# Fitting a minibinder to a DUF3010 protein

A phenylalanine sits on a strand of this target, a DUF3010 domain-containing protein from Gammaproteobacteria, near a loop bearing two valines. The first helix of a 68-residue minibinder lies across both features, while its second helix meets the strand. Every structure and outcome here comes from a prediction model, with nothing measured in a lab.

Target sequence: MKICGVEIKGTEAVICLLNYQEGLFSLPECRVRKVEFSKQNRTGDIRYFQSTFAKLMQDYQIERVVIKERPLKGKFAGGALGFKMEAAIQLIEELEVELMTASELKNILKKNPVSVEFSETGLKVFQEQAFTVAYARHMHIQYPNSDLPE

Starting binder: QKKLKNNYIILLLMLLVLKQIRRNLKKEAKKNGESESEVKIKFKKAEKELLERAKRLIEEEEEKEKKQ

Backbone model:
């Protein structure tokens, strides 16, 4: 099963494709590391972002996307353009799109630590959060009853 | 992208799964009163099985690329 992890930053959706099958992870070959959103913020820009993202998922046969959720309110609330990108992805009918809160991610990682150096993956440093949400979703599906010391 | 790098990444990420397997075996051992020796034996069996699957995955990926 292939999952696309997403971290929305500024005017871009950073992605990482992560496959898990029969107890093994692999990184699908993908030269695209992020999808840009135009600062012009016109209806056509939103449609172009959505269609570009949808085409990328189709090309890699991705049916499941996990977005690191950005806070809606409070001191650390996300910016408006980021929520437009999030919504554009959520509205892609062919995709099963999930949001993962910081709290959910923390809880899953507590039970399933990332015990390898990220630099050894060959991914770009800016992809670490996108990788991590994809990893966390996979591990939560495979080990939902992992009961580790807290 | 080199084949050896892809193979290395598959094996590297296998460590994440093995760590979780070991944790589950230790949790089960505490629950059932099993010894550390019994956990070690179970883990080595699981490690061997997962390594064999990793070798097959690597071979399958290599065959797909030869057809491209």

Each variant changes the baseline, the best binder so far.

## The strand around Leu24 and Phe25

Is the variant with Met14 to Val and Arg53 to His worse at binding than the baseline?

Prediction: Yes, far worse, with no reliable pose. Binder Met14 normally rests on target Leu24, while binder Arg53 only grazes target Glu22 and Leu24. Valine may be too short to replace methionine, but either change could be responsible.

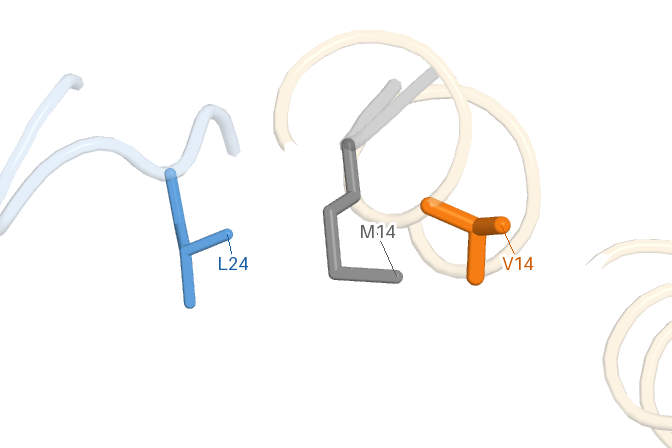
Met14 to Val beside target Leu24, with the old side chain gray, the new one orange and target residues blue. Only one of the repeated predictions is pictured each time, with dashes for its possible hydrogen bonds; a bond that most other predictions lack is treated as absent in the text.

Is binding worse or better with Tyr8 to Asn and Leu13 to Lys?

Prediction: Much worse, and the binder's placement becomes uncertain. In the baseline, Tyr8 hydrogen-bonds to target Glu120 and Leu13 lies against target Phe25. Burying a charge at that hydrophobic contact is probably costly, though the shorter asparagine could also contribute.

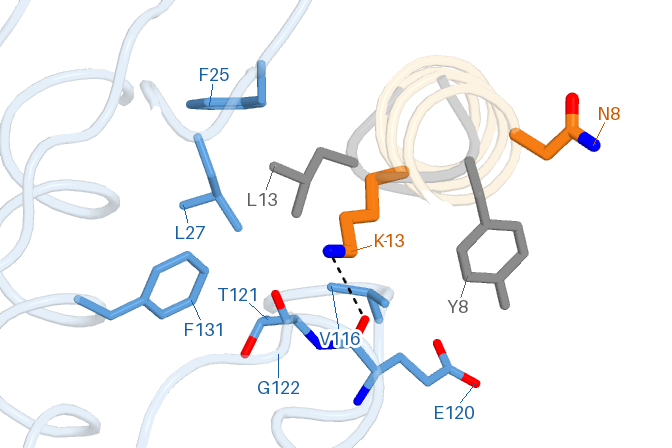
Leu13 to Lys and Tyr8 to Asn, with target Phe25, Leu27 and Glu120.

Would you expect Leu13 to Val with Asn24 to Tyr to destabilise the complex?

Prediction: Yes, severely; no dependable arrangement emerges. Valine keeps binder position 13 hydrophobic but may not reach target Phe25 as leucine does. Binder Asn24 only brushes target Tyr143 and Ser146, and a bulky ring there is a second possible cause.

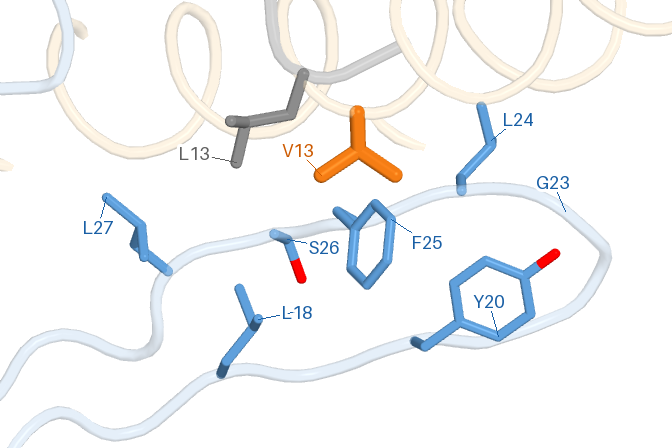
Leu13 to Val, laid onto the baseline's pose, near target Leu24, Phe25 and Ser26.

Should I prioritize Val17 to Ser when choosing binders to make?

Prediction: Yes, modelled binding rises. Valine lies against target Gly23 and Phe25, whereas serine touches target Leu24 and hydrogen-bonds to the Phe25 backbone. A small hydroxyl plausibly suits a strand edge with an available backbone partner.

Binder Leu13 also gains target Ser26 and Leu27, and binder Leu16 gains Phe25, although binder Ile9, Gln20 and Ala54 each lose a contact. Ser17 joins the baseline.

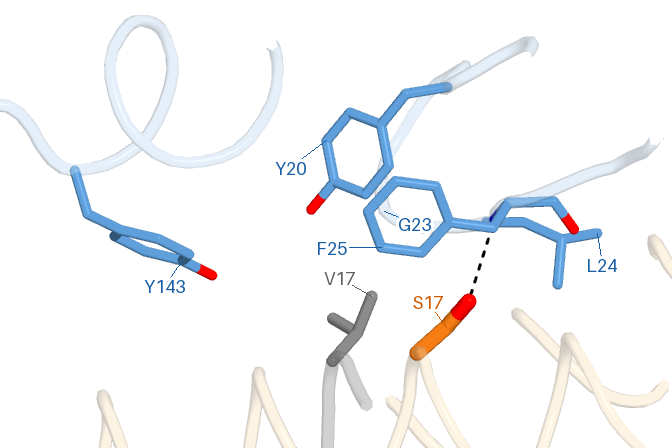
Val17 to Ser beside target Gly23, Leu24 and Phe25.

Does Ile9 to Val with Leu50 to Ile tighten or loosen the modelled complex?

Prediction: It tightens it. Binder position 9 still meets target Thr121, and position 50 still meets target Gly23 and Leu24. These unchanged partners do not explain the gain, and neither change can be credited alone. Both carry forward.

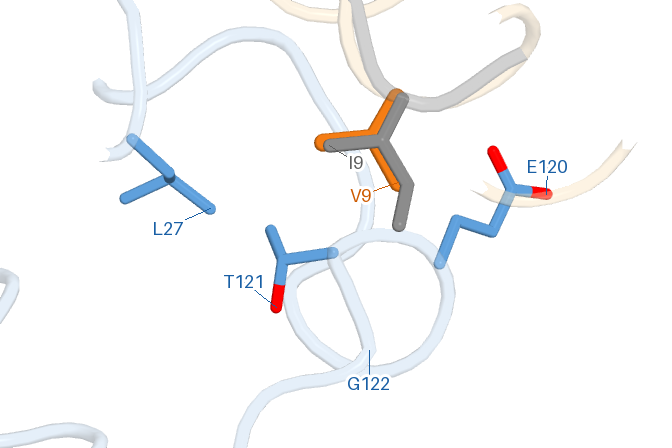
Ile9 to Val near target Leu27, Glu120 and Thr121.

## The strand and the facing loop

I'm worried Leu13 to Ile with Arg23 to Glu might wreck binding. Should I be?

Prediction: Yes, binding is expected to fall sharply, with no settled pose. Binder Leu13 spans target Phe25, Ser26 and Leu27, a fit that isoleucine's earlier branch may spoil. Binder Arg23 touches target Pro113 and forms a salt bridge with target Glu150, which glutamate could repel.

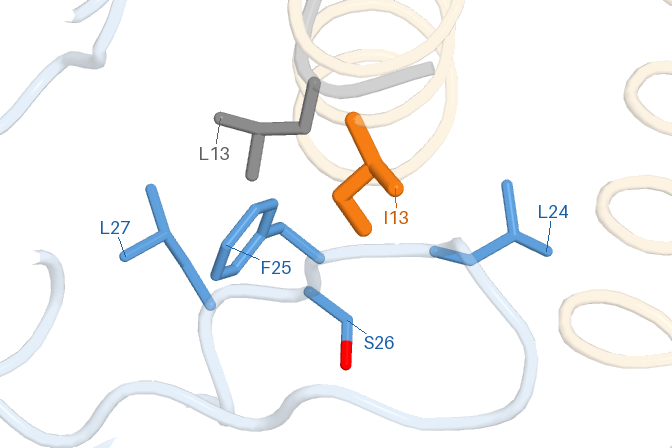
Leu13 to Ile against target Phe25, Ser26 and Leu27.

Is the variant with Leu16 to Tyr and Lys19 to His a weaker binder than the baseline?

Prediction: Yes, far weaker; the model cannot place it confidently. Binder Leu16 nestles among target Phe25, Val114, Ser115, Val116 and Tyr135, where tyrosine may be too large. Binder Lys19's hydrogen bond to the target Ser115 backbone is also at stake.

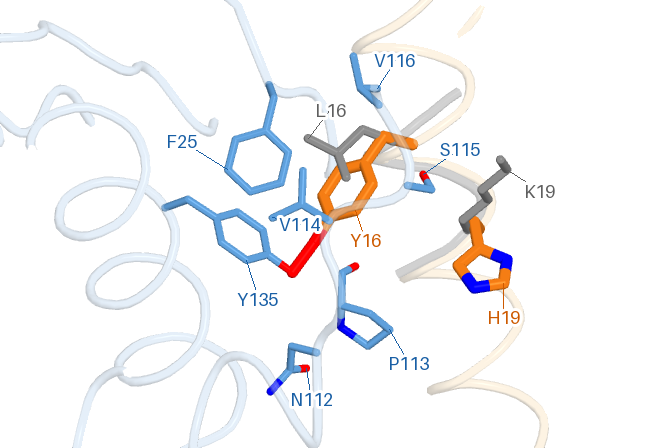
Leu16 to Tyr and Lys19 to His, with target Phe25, Val114, Ser115, Val116 and Tyr135.

Is binding worse or better with Tyr8 to His, Leu13 to Tyr and Met14 to His?

Prediction: Far worse, without a trustworthy pose. Binder Tyr8 bonds to target Glu120, while binder Leu13 and Met14 cover the target strand from Leu24 to Leu27. Rigid, more polar rings may fit that strand poorly, though the three effects cannot be separated.

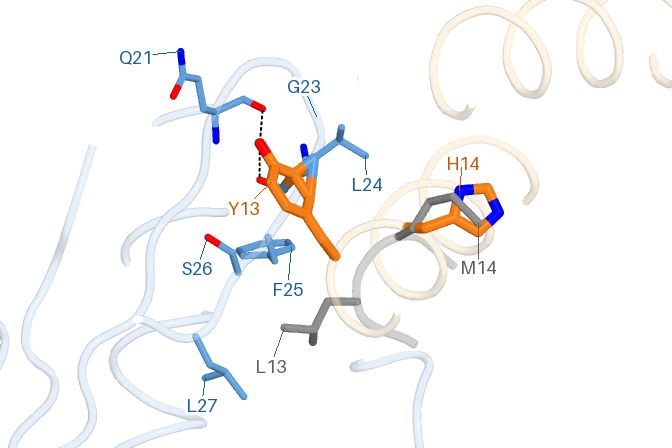
Leu13 to Tyr and Met14 to His along target Leu24, Phe25, Ser26 and Leu27.

Would you expect Asn24 to Lys to destabilise the complex?

Prediction: Yes, it is likely less stable. Both side chains at binder position 24 touch target Tyr143, but only asparagine hydrogen-bonds to target Asn112. The short amide seems better placed for that bond than lysine's long chain.

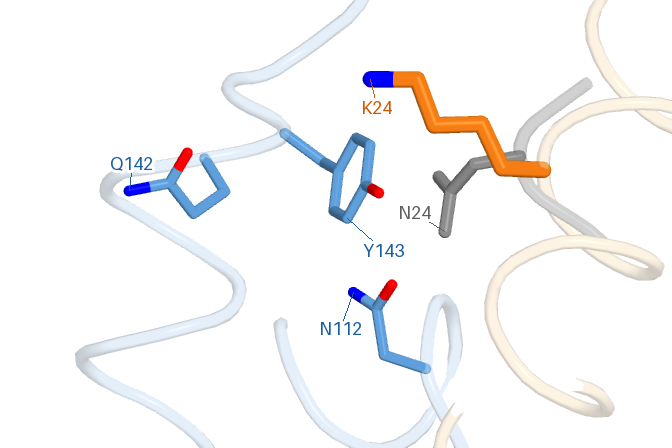
Asn24 to Lys near target Asn112 and Tyr143.

Should I put Leu12 to His high on my list?

Prediction: No, computed binding drops steeply. Binder Leu12 contacts target Val116, Glu120 and Thr121, while histidine retains only Glu120. The binder also loses its Tyr8 hydrogen bond to Glu120, its Gln20 packing against target Tyr135 and its Arg23 salt bridge to target Glu150. A polar ring in this hydrophobic spot appears to unsettle much of the helix.

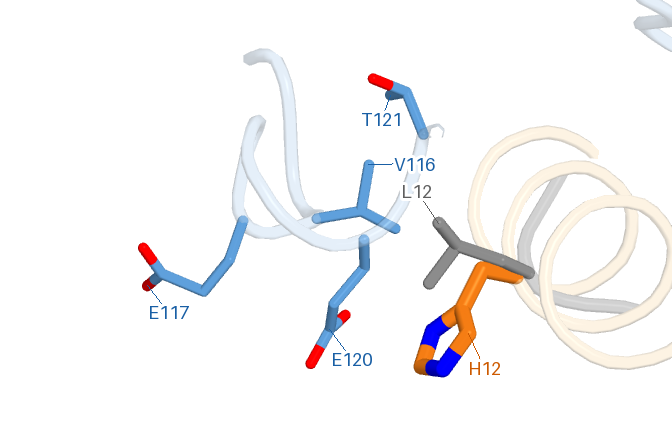
Leu12 to His among target Val116, Glu120 and Thr121.

## The centre and flanks of the site

Does Ser17 to Leu with Lys31 to Met tighten or loosen the modelled complex?

Prediction: It loosens it greatly, leaving the pose unresolved. Leucine lacks the hydroxyl that binder Ser17 offers the target Phe25 backbone, and may crowd the strand. Binder Lys31 touches target Leu148, so its replacement could matter too.

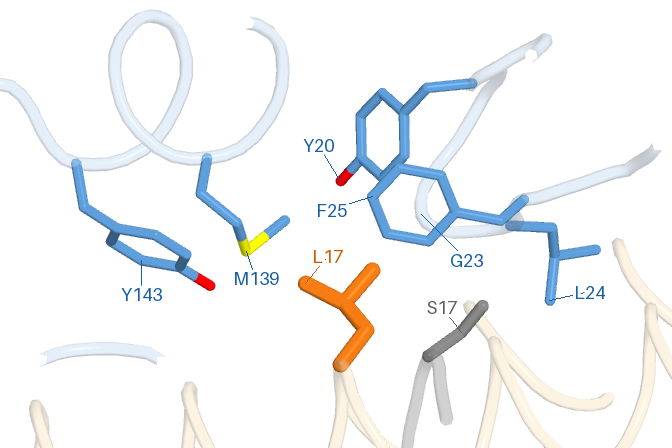
Ser17 to Leu beside target Gly23, Leu24 and Phe25.

Could Val9 to Tyr, Leu12 to Tyr and Arg53 to His together ruin binding?

Prediction: Yes, expected binding is far poorer, with no convincing placement. Binder Val9 and Leu12 share target Thr121, where two large rings may not fit. Binder Arg53 has a salt bridge to target Glu22, which histidine is unlikely to reproduce.

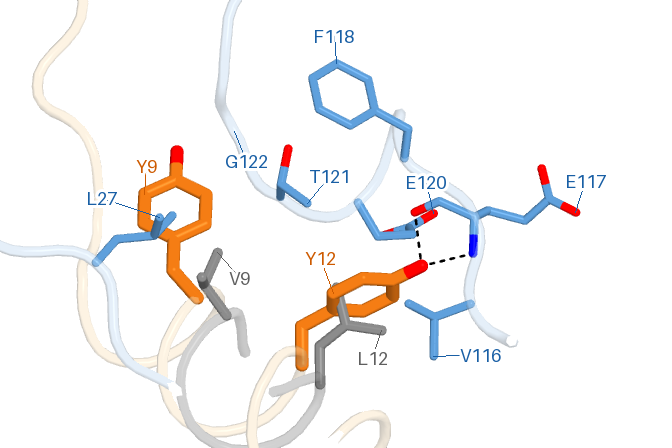
Leu12 to Tyr and Val9 to Tyr near target Val116, Glu120 and Thr121.

Does the variant with Arg23 to Ile and Ile50 to Phe bind worse than the baseline?

Prediction: Yes, much worse, and its position is uncertain. Isoleucine cannot supply binder Arg23's salt bridge to target Glu150, and phenylalanine may crowd target Gly23 and Leu24, where binder Ile50 sits. Either could account for the loss.

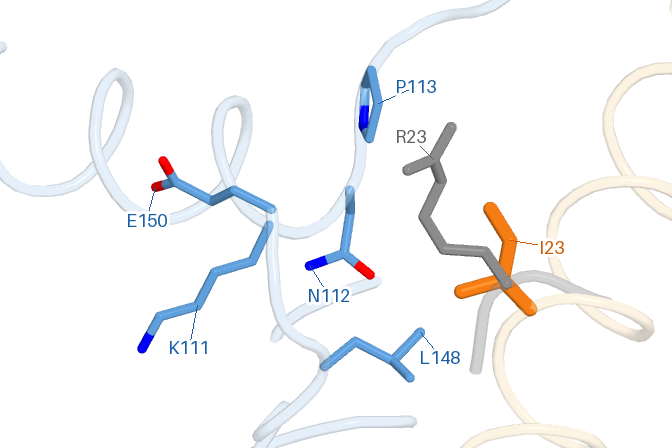
Arg23 to Ile near target Pro113, Leu148 and Glu150.

Is binding worse or better with Tyr8 to His, Gln20 to Val and Lys27 to Ala?

Prediction: Better, and all three enter the baseline. Binder His8 preserves the hydrogen bond to target Glu120. Binder Gln20 touches target Asn112, Tyr135 and Met139, and hydrogen-bonds to Tyr135 and the target Pro113 backbone; valine instead sits against target Tyr135, Met139 and Tyr143. That hydrophobic cluster may favor a compact nonpolar partner, though no change is isolated.

Binder Ala27 gives up lysine's bond to the target Lys111 backbone. The binder's Arg23 and Lys31 also lose target Glu150 and Leu148, respectively, so these outlying contacts look dispensable.

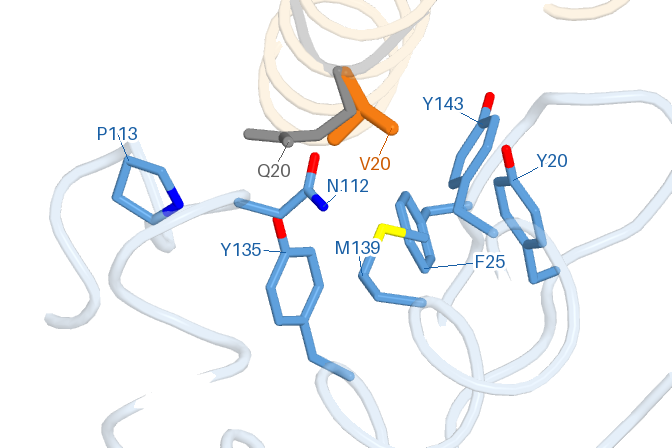
Gln20 to Val among target Tyr135, Met139 and Tyr143.

Would you expect Leu13 to Val, Ser17 to Tyr and Val20 to Leu to destabilise the complex?

Prediction: Yes, strongly; no credible pose remains. The variant shortens binder Leu13 at target Phe25, removes the serine that bonds to that residue's backbone, and enlarges binder Val20 beside target Met139. Any of these could disturb the fit.

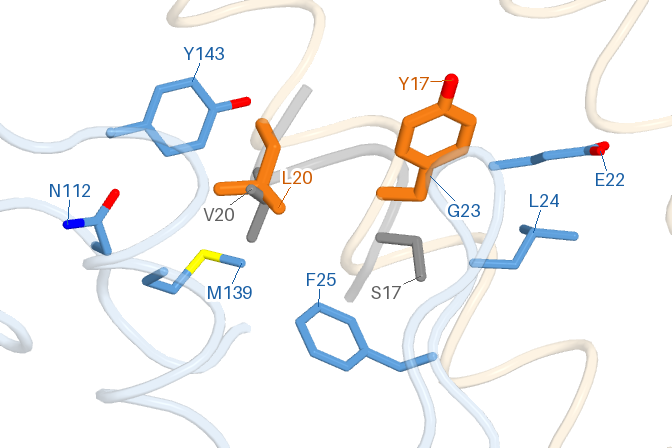
Val20 to Leu and Ser17 to Tyr near target Phe25, Met139 and Tyr143.

## The rim around Glu22, Leu24 and Ser115

Should I prioritize Ala54 to Arg?

Prediction: No, modelled binding falls. On the binder's second helix, both alanine and arginine merely skim target Leu24, and binder Asn24 even gains a hydrogen bond to target Ser146. The contacts leave the decline unexplained.

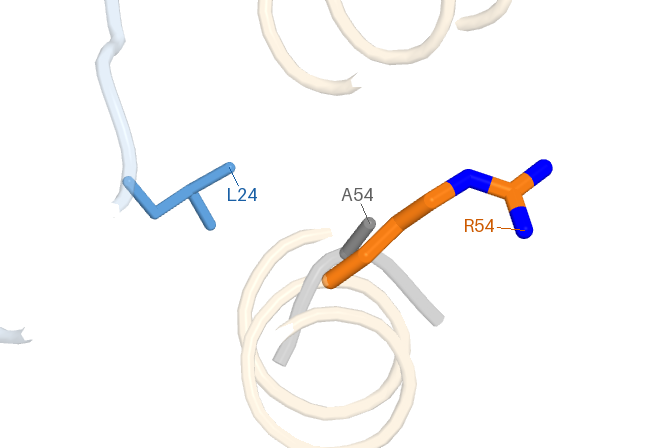
Ala54 to Arg near target Leu24.

Does Arg53 to Met tighten or loosen the modelled complex?

Prediction: Neither; it is about the same, and the baseline stands. Binder Arg53 forms a salt bridge and a backbone hydrogen bond with target Glu22. Methionine loses both but lies against Glu22 and target Leu24, so hydrophobic contact may compensate.

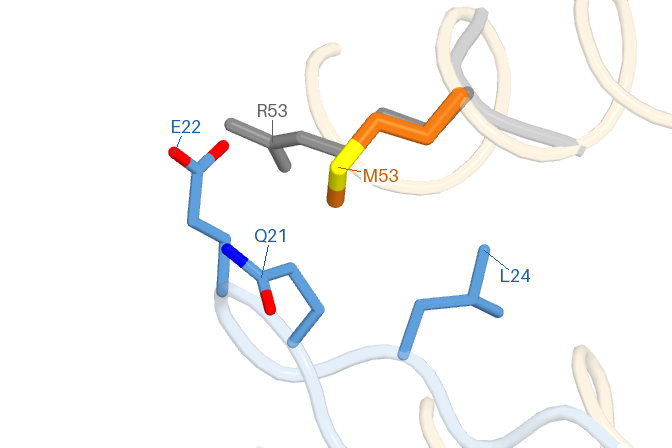
Arg53 to Met beside target Glu22 and Leu24.

I'm worried Lys19 to Glu might wreck binding. Should I be?

Prediction: No, computed binding is essentially unchanged, and lysine stays. Glutamate at binder position 19 trades a hydrogen bond to the target Ser115 backbone for simple contact, and binder Leu16 gains contact with Ser115. Tolerance of the reversed charge suggests an exposed position.

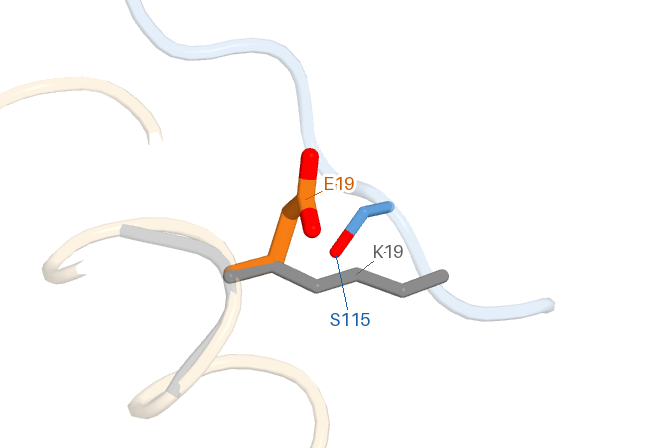
Lys19 to Glu beside target Ser115.

## What the site asks of a binder

The best design combines Tyr8 to His, Ile9 to Val, Val17 to Ser, Gln20 to Val, Lys27 to Ala and Leu50 to Ile. Its interface is confidently modelled, and it is predicted to bind far better than the start.

Final binder: QKKLKNNHVILLLMLLSLKVIRRNLKAEAKKNGESESEVKIKFKKAEKEILERAKRLIEEEEEKEKKQ

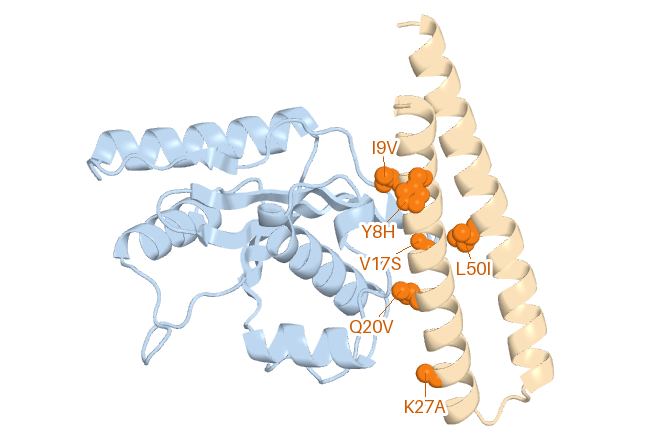
The final complex, with the target pale blue, the binder pale orange and side chains that differ from the start as orange spheres.

The predictions favor an aliphatic core: binder Leu12 against target Val116 and Thr121, Leu13 along target Phe25 to Leu27, Leu16 between target Phe25 and the valine loop, and Val20 against target Tyr135, Met139 and Tyr143. The binder's Val9 covers target Thr121, while its Met14, Ile50 and Leu57 surround target Leu24.

They also favor well-placed polar groups: binder Ser17 for the target Phe25 backbone, Asn24 for target Asn112, and histidine or tyrosine at position 8 for target Glu120. Binder position 19 accepts lysine or glutamate, and position 53 arginine or methionine.

The clearest changes to avoid are histidine at binder position 12, lysine at 24 and arginine at 54, each unfavorable alone. The predictions also discourage replacing binder Leu13 or Arg23, or adding bulk at 9, 16, 17 or 50, although those changes appear only in combinations.